A surface that mixes glutamates and histidines with small hydrophobic patches poses an awkward problem: a binder has to cover the nonpolar parts without stripping water from polar groups and leaving them unpaired. Here that surface lay on helices and loops of a manganese transport regulator from Aerococcaceae, and the binder was an antibody Fv. Nothing was measured in the laboratory; all structures and binding effects were predicted by computation.

Target sequence: MKKSQSQEDYLKFIHEAGHGQYVSNKEIATGLNVAPPSVSEMITKLAQEGLVAYKPYSGAMLTPQGQKLAIELVRKHEIWEYFLEHKLGYTKTEVHELAELLEHATSTDLANRLAAYIQYPEG

Starting Fv: VH: QVQLVQSGAEVKKPGASVKVSCKAFGYGFTSATYHWVRQAPGQGLEWVGWILGSNGYANYAQKFQGRVTMTRDTSISTAYMELSRLRSDDTAVYYCARQSYLEPSLEIWGQGTMVTVSS VL: DIQMTQSPSSVSASVGDRVTIACRASESIDNHLNWYQQRPGKAPQLLIYAASNLGSGVPSRFSGSGSGTDFTLTINSLQPEDFATYYCQQLSPSSSTFGGGTKLEIK

Predicted starting complex, target first:
Amino acid sequence: MKKSQSQEDYLKFIHEAGHGQYVSNKEIATGLNVAPPSVSEMITKLAQEGLVAYKPYSGAMLTPQGQKLAIELVRKHEIWEYFLEHKLGYTKTEVHELAELLEHATSTDLANRLAAYIQYPEG
Amino acid sequence: QVQLVQSGAEVKKPGASVKVSCKAFGYGFTSATYHWVRQAPGQGLEWVGWILGSNGYANYAQKFQGRVTMTRDTSISTAYMELSRLRSDDTAVYYCARQSYLEPSLEIWGQGTMVTVSS
Amino acid sequence: DIQMTQSPSSVSASVGDRVTIACRASESIDNHLNWYQQRPGKAPQLLIYAASNLGSGVPSRFSGSGSGTDFTLTINSLQPEDFATYYCQQLSPSSSTFGGGTKLEIK
């Protein structure tokens, strides 16, 4: 259950909601449905790892390194949704939740091999 | 490739509500952000808000706060905008538009839904 | 909210002309500015994102420049299909604002 609130979920949300700019701690807490002290603790950890830049009263913004990781997570999610729905026949109701779990266990190498194997339409 | 198809035109009386749908065809519904933009007859574009396909977190323009609700249904790849307490100056074409996770821009637009509010 | 001022409100030009459209933000928006083209009766289409990057499939006669508060869209060698209304847009997490539009008409 708490697995979905990992560092990767924070990076993905800040990317999606931030548009390359700061996202306030309040927005992060609301968007991820987590307690404000948990947000502060996680942002501190992510900043120590060089994945976000924190600015008092403005919140967190992804560094270039953090943005790269967030984009890769979204890409992994999309590849899994495509595979599950279009190759394995899962319904749209089923694929989002499954892809959320699988993305966190997927290396970039695995995602690349899967995308090639299923002929994922990259664009 | 992604395509957005919106629900048909609506005629409403002042005080009513309207709910416009935006169905995404293709893939990647949950990885994108869906914006709503309106255009009154003869006027420019006005941003209403956005909703994340992934978890439904939404942000609204201050002008519409309290009157607009955005939702989505991932099982049918559809985003919705509901505007309540309609008044005549809400008469406009309402567009949905998709922002991919790669760039903060509105690359794909629906065809628009005309909403007319008249007594 | 950030105000976007677009000028001119309209311009008449001939096929082959070079046209420049300006957009000014009320405060710095770095490069968070997009340009859209809207033909009559149609939805807007993305031209330029992040101030200067061409959208997919957009002809190279379109270019964008600027950062901070002052931005321009340039159309080199106007074509018949370029007669439309053009909008700039700032996009931030909490809001988005469009300019008032510039109508480009055939002279």

Residues were numbered sequentially along each chain, without an antibody numbering scheme. Each step was compared with the parent, the best design up to that point.

The first step put asparagine in place of heavy-chain Tyr27, arginine in place of Gly28 and asparagine in place of Leu52. Predicted binding was greatly reduced, and no reliable complex emerged. Tyr27 had rested against target Tyr82, Tyr120 and Pro121, and Leu52 against target Phe13 and Glu16. Small amides probably replaced those broad nonpolar surfaces poorly, although the arginine may also have contributed.

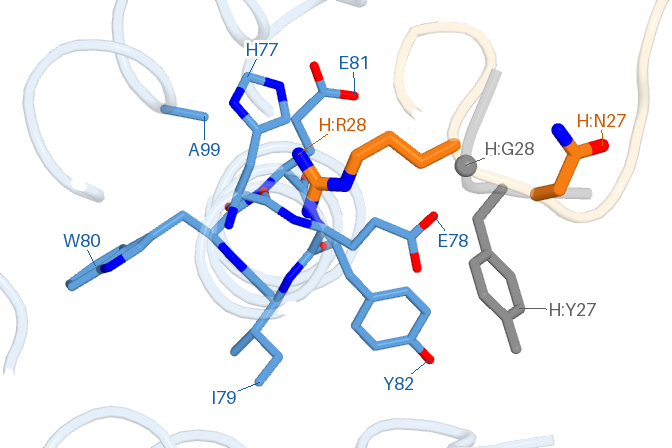
Heavy-chain Asn27 and Arg28 overlaid on the parent's pose near target Glu78, Glu81 and Tyr82, with old side chains gray, new ones orange and target residues blue. In every panel, a dashed line is a polar contact in that particular model; the discussion ignores those that don't recur across predictions.

The second step introduced phenylalanine in place of heavy-chain Tyr57 and Tyr101, and leucine in place of Gln99. The calculation disfavored it. Phe57 kept the tyrosine's contacts, but Leu99 only leaned on target His19, where glutamine had made a hydrogen bond. Residue 101 lost its backbone hydrogen bond to target His15 and left the helix spanning Ile71 to Glu78 to lie against His15 and Glu16. Lost hydrogen bonds were one plausible cost.

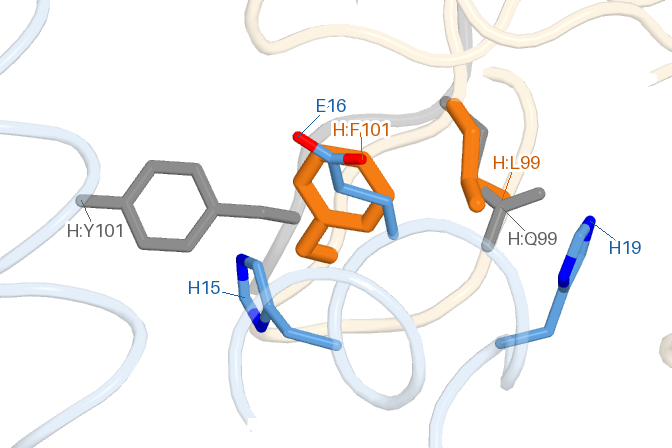
Heavy-chain Phe101 and Leu99 near target His15, Glu16 and His19, with the parent overlaid on the new pose.

Next came serine in place of heavy-chain Tyr57, phenylalanine in place of heavy-chain Tyr101 and arginine in place of light-chain His32. This was a much poorer predicted binder, with no dependable pose. Serine presumably could not cover target Phe13, Thr30 and Gly31 as tyrosine had, but the other mutations altered contact residues too, including the histidine beside target Gln21.

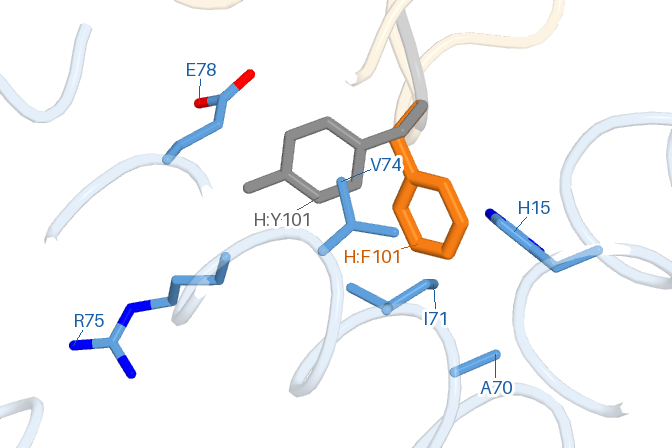
Heavy-chain Phe101 overlaid on the parent's pose near target His15, Ile71, Val74, Arg75 and Glu78.

The fourth step combined arginine in place of heavy-chain Glu103, lysine in place of heavy-chain Leu106 and aspartate in place of light-chain Leu91. Predicted binding was improved, and this became the parent. Glu103 had made no lasting contact, whereas Arg103 formed a salt bridge with target Glu78 and touched Gly123. Asp91 kept the backbone hydrogen bond to target Gln21 and added a bond to His19, while Lys106 found no stable partner. Better polar pairing probably helped, though no mutation was tested alone.

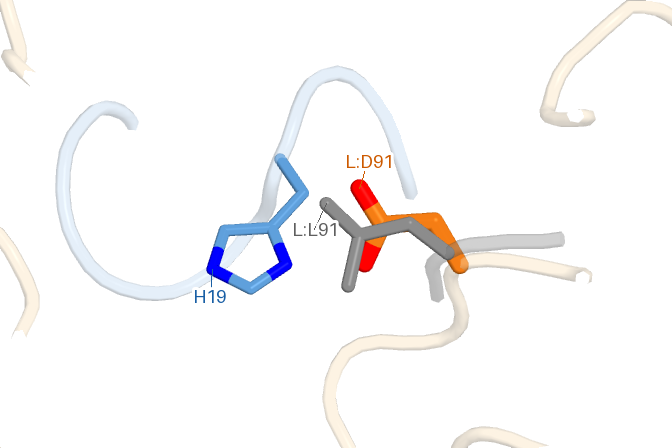
Aspartate in place of light-chain Leu91, beside target His19.

With histidine in place of heavy-chain Ser54 and valine in place of heavy-chain Leu102, the fifth step was strongly disfavored by the calculation. His54 retained hydrogen bonds to target Glu16 and His96 and added another to Glu100. Val102 kept target Val74 and Arg75 but lost Ile71 and Glu78. Either the lost packing or the cost of fitting a ring among polar groups could have outweighed the added contacts.

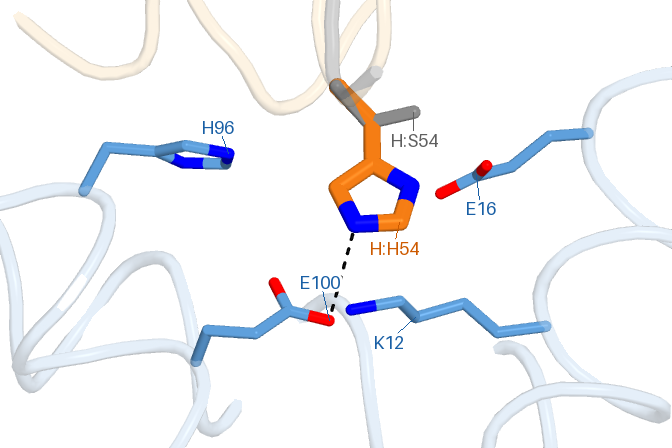
Histidine in place of heavy-chain Ser54, among target Lys12, Glu16, His96 and Glu100.

The sixth step put arginine in place of heavy-chain Gln99 and leucine in place of heavy-chain Tyr101. It gave a better predicted binder, and both mutations were carried forward. Leu101 gave up target Val74 but preserved the backbone hydrogen bond to His15 and the contact with Glu16. Arg99, like the glutamine, only grazed target His19. The contacts did not clearly explain the gain; added positive charge may have suited the acidic surface.

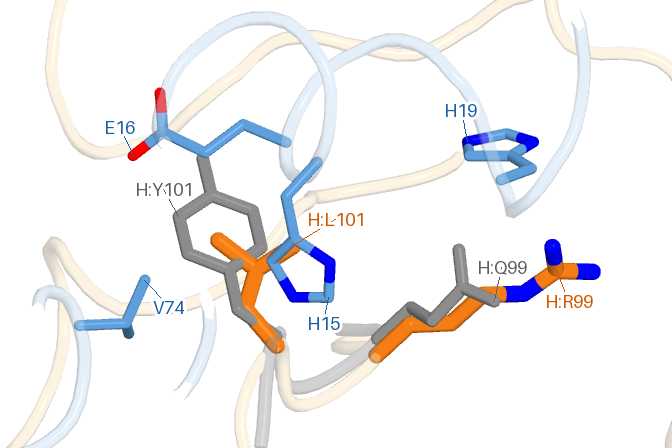
Heavy-chain Leu101 and Arg99 with target His15, Glu16, His19 and Val74.

Serine in place of heavy-chain Thr33 was then paired with valine in place of heavy-chain Leu102. The calculation favored the pair, making this the parent. Ser33 lost a glancing contact with target Glu16, and Val102 released Ile71 while holding Val74 and Arg75. Elsewhere, heavy-chain Arg98 gained a salt bridge to target Glu78, and light-chain Asp91 gained hydrogen bonding and packing with His19, so the benefit may have been indirect. Valine's acceptance here pointed to His54 as the likelier liability in the fifth step.

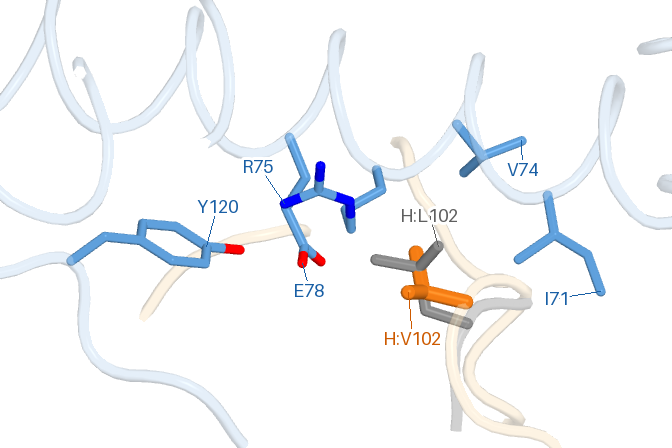
Valine in place of heavy-chain Leu102, near target Ile71, Val74, Arg75 and Glu78.

The eighth step tried lysine in place of heavy-chain Tyr57 and arginine in place of light-chain Ser92. Predicted binding fell sharply, and the Fv could not be placed with confidence. Tyr57 had covered target Phe13, Ala17, Thr30 and Gly31, a patch probably ill suited to a flexible cation. Ser92 had only brushed target His19 and Gln21, and arginine's effect there remained unknown.

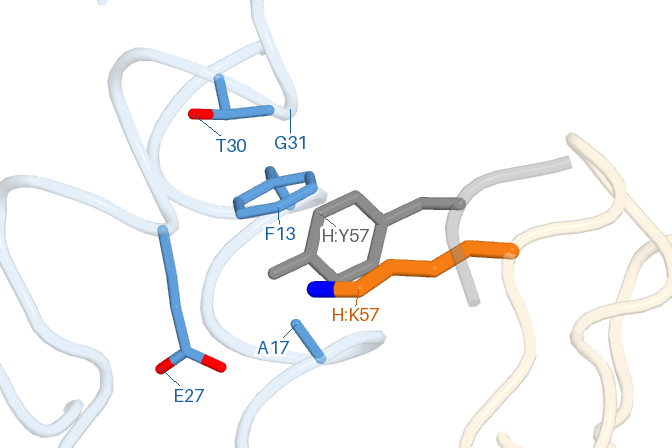
Heavy-chain Lys57 with target Phe13, Ala17, Glu27, Thr30 and Gly31.

The ninth step restored two starting residues, tyrosine in place of heavy-chain Leu101 and glutamate in place of heavy-chain Arg103. The result was a far poorer predicted binder. Tyr101 regained target Val74, but Glu103 lost arginine's hydrogen bond to the target Gly123 backbone. Returning an acid to the neighborhood of target Glu78 was a plausible penalty, consistent with the fourth step.

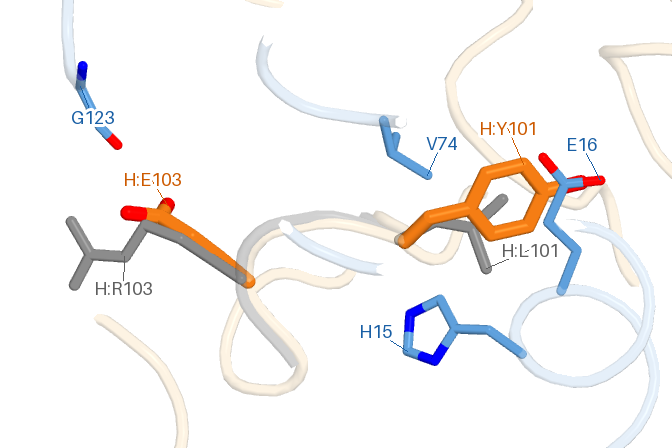
Heavy-chain Tyr101 and Glu103 with target His15, Glu16, Val74 and Gly123.

Tryptophan in place of heavy-chain Tyr57 came next, with tyrosine in place of light-chain Ser94. The calculation heavily disfavored them. Trp57 exchanged target Thr30 for Glu27, and Tyr94 made new hydrogen bonds to Glu27 and the target Tyr22 backbone. However, heavy-chain Thr30 and Ser54 lost their bonds to target His77 and Glu16, respectively, and heavy-chain Leu52 left Phe13. The larger rings may have unsettled the surrounding fit.

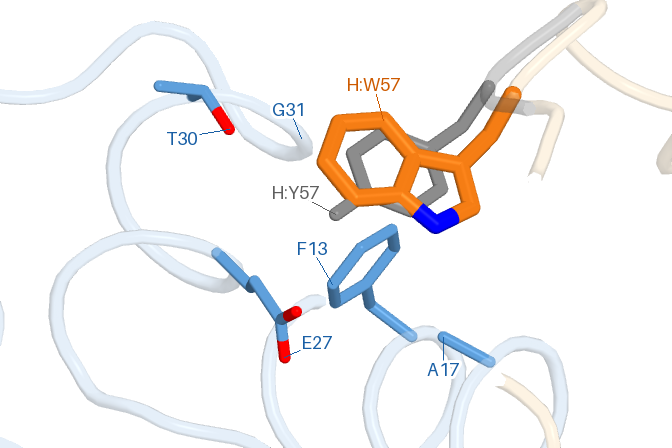
Tryptophan in place of heavy-chain Tyr57, near target Phe13, Ala17, Glu27, Thr30 and Gly31.

The eleventh step put leucine in place of heavy-chain Gly26, glycine in place of Ser31 and glutamate in place of Arg99. Predicted binding was much reduced. Positions 26 and 99 stayed at the margin, but Gly31 lost serine's hydrogen bond to target Glu78, which also lost its contacts with heavy-chain Tyr27 and Arg98. Depriving that carboxylate of partners while adding negative charge probably hurt.

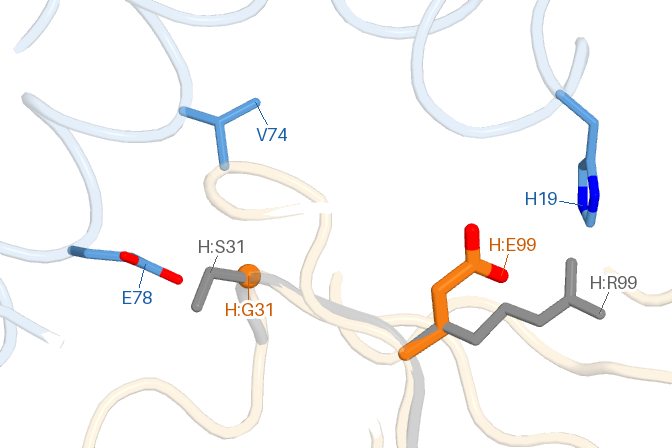
Heavy-chain Gly31 and Glu99 with target His19, Val74 and Glu78.

The twelfth step placed isoleucine in place of heavy-chain Trp50, lysine in place of Ser54 and glutamate in place of Tyr57. It produced a much poorer predicted binder with no trustworthy pose. The mutations removed aromatic cover from target Phe13, Ala17 and His19, along with the hydroxyl bonded to Glu16. Any of these losses could have mattered.

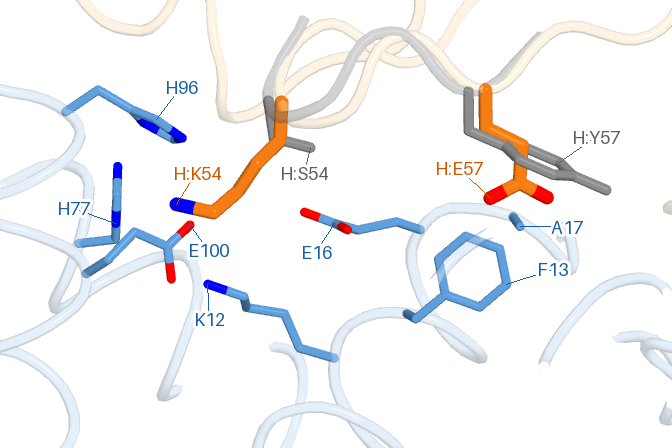
Heavy-chain Glu57 and Lys54 overlaid on the parent's pose near target Phe13, Glu16, Ala17 and His96.

Glutamate in place of heavy-chain Tyr27, together with serine in place of light-chain Asp91, was strongly disfavored by the calculation. Glu27 hydrogen-bonded to target His86 but lost Glu78, Tyr120 and Pro121 and sat near the like charge of Glu85. Ser91 kept the backbone bond to target Gln21 but lost His19. Both regions therefore offered likely causes.

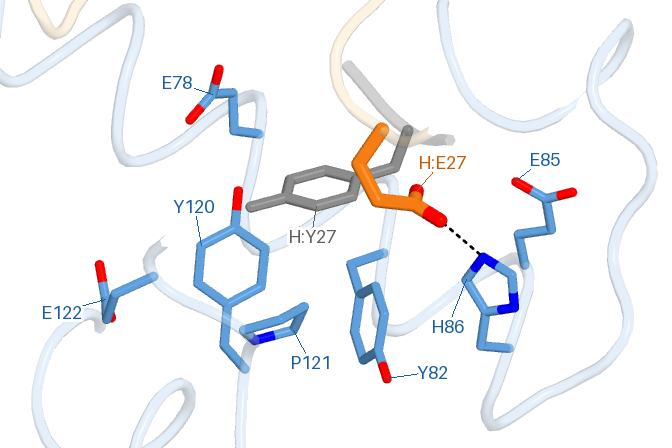
Glutamate in place of heavy-chain Tyr27, near target Tyr82, Glu85, His86, Tyr120 and Pro121.

The fourteenth step used phenylalanine in place of heavy-chain Tyr27 and histidine in place of heavy-chain Lys106. Predicted binding was essentially unchanged, and the parent was retained. Phe27 kept all the ring's packing partners without the hydrogen bond to the target Pro121 backbone, while His106 drew back from Gly123. This suggested that the ring at position 27 mattered more than its hydroxyl.

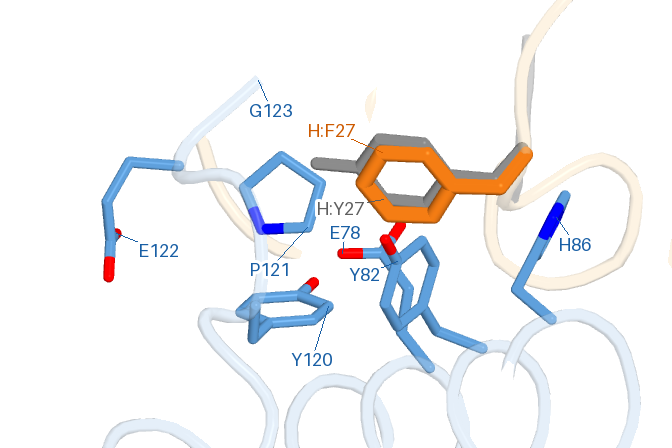
Phenylalanine in place of heavy-chain Tyr27, near target Glu78, Tyr82, Tyr120 and Pro121.

Threonine in place of heavy-chain Ser31 and glycine in place of heavy-chain Ser54 followed. The calculation showed no real preference, so neither was kept. Thr31 preserved the hydrogen bond to target Glu78 and added packing against Val74 and His77. Gly54 lost the bond to target Glu16 but kept its backbone bond to His96. Either both mutations were tolerated or their effects offset each other.

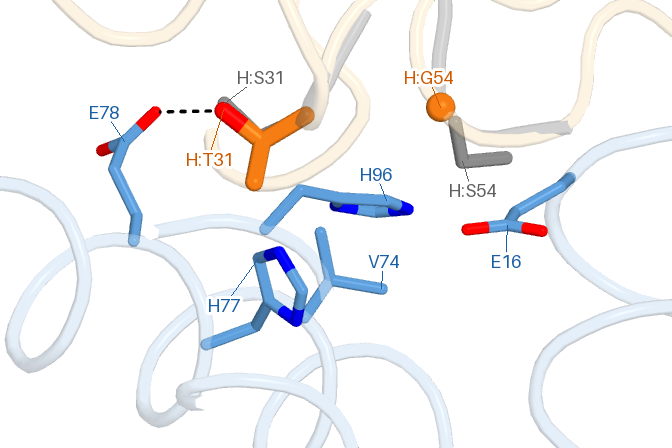
Heavy-chain Thr31 and Gly54 with target Glu16, Val74, His77, Glu78 and His96.

The sixteenth step put glycine in place of heavy-chain Arg99 and arginine in place of heavy-chain Lys106. Predicted binding was greatly reduced. Arg106 added a hydrogen bond to the target Gly123 backbone, and Arg99 had scarcely reached His19, so the contacts did not explain the drop. Glycine may have loosened the loop or removed a useful charge.

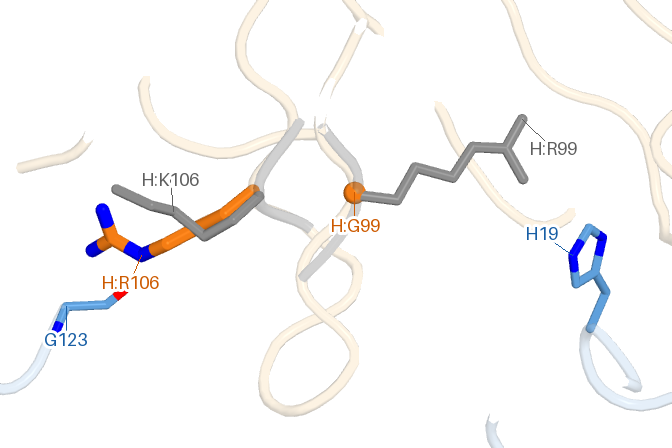
Heavy-chain Arg106 and Gly99 with target His19 and Gly123.

The best design overall came from the seventh step and was a far better predicted binder than the start, with a confidently modelled interface. It carried heavy-chain Ser33, Arg99, Leu101, Val102, Arg103 and Lys106, plus light-chain Asp91.

Final Fv: VH: QVQLVQSGAEVKKPGASVKVSCKAFGYGFTSASYHWVRQAPGQGLEWVGWILGSNGYANYAQKFQGRVTMTRDTSISTAYMELSRLRSDDTAVYYCARRSLVRPSKEIWGQGTMVTVSS VL: DIQMTQSPSSVSASVGDRVTIACRASESIDNHLNWYQQRPGKAPQLLIYAASNLGSGVPSRFSGSGSGTDFTLTINSLQPEDFATYYCQQDSPSSSTFGGGTKLEIK

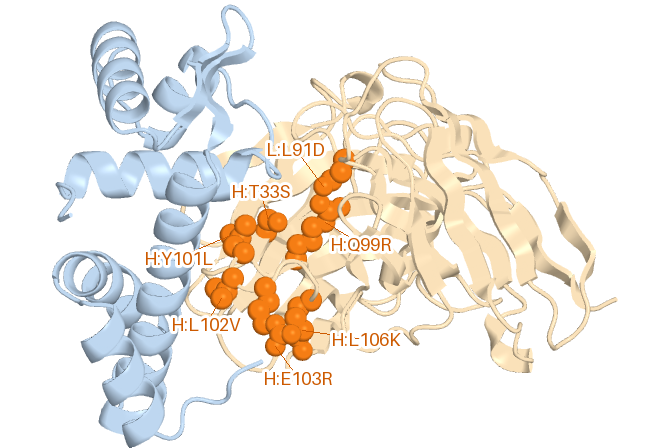
The whole final complex, with the target pale blue, the binder pale orange and side chains that differ from the start as orange spheres.

Because mutations always came in groups, preferences at single positions remained inferences. The predictions favored an aromatic ring at heavy-chain 27 against target Tyr82, Tyr120 and Pro121, and heavy-chain Trp50, Leu52 and Tyr57 over the patch around target Phe13 and Ala17. They favored partners for the polar groups: a small hydroxyl residue at heavy-chain 31 and heavy-chain Arg98 for target Glu78, heavy-chain Thr30 for target His77 and Glu81, and light-chain Asp91 for target His19 and Gln21. Elsewhere in the heavy chain, they preferred a small residue at 54, aliphatic residues at 101 and 102 with the backbone bond to target His15 intact, and arginines at 99 and 103. They disfavored designs with acids at heavy-chain 27, 99 or 103, small or charged replacements for the interface aromatics, or extra bulk at heavy-chain 54 and 57, even when that bulk brought new contacts.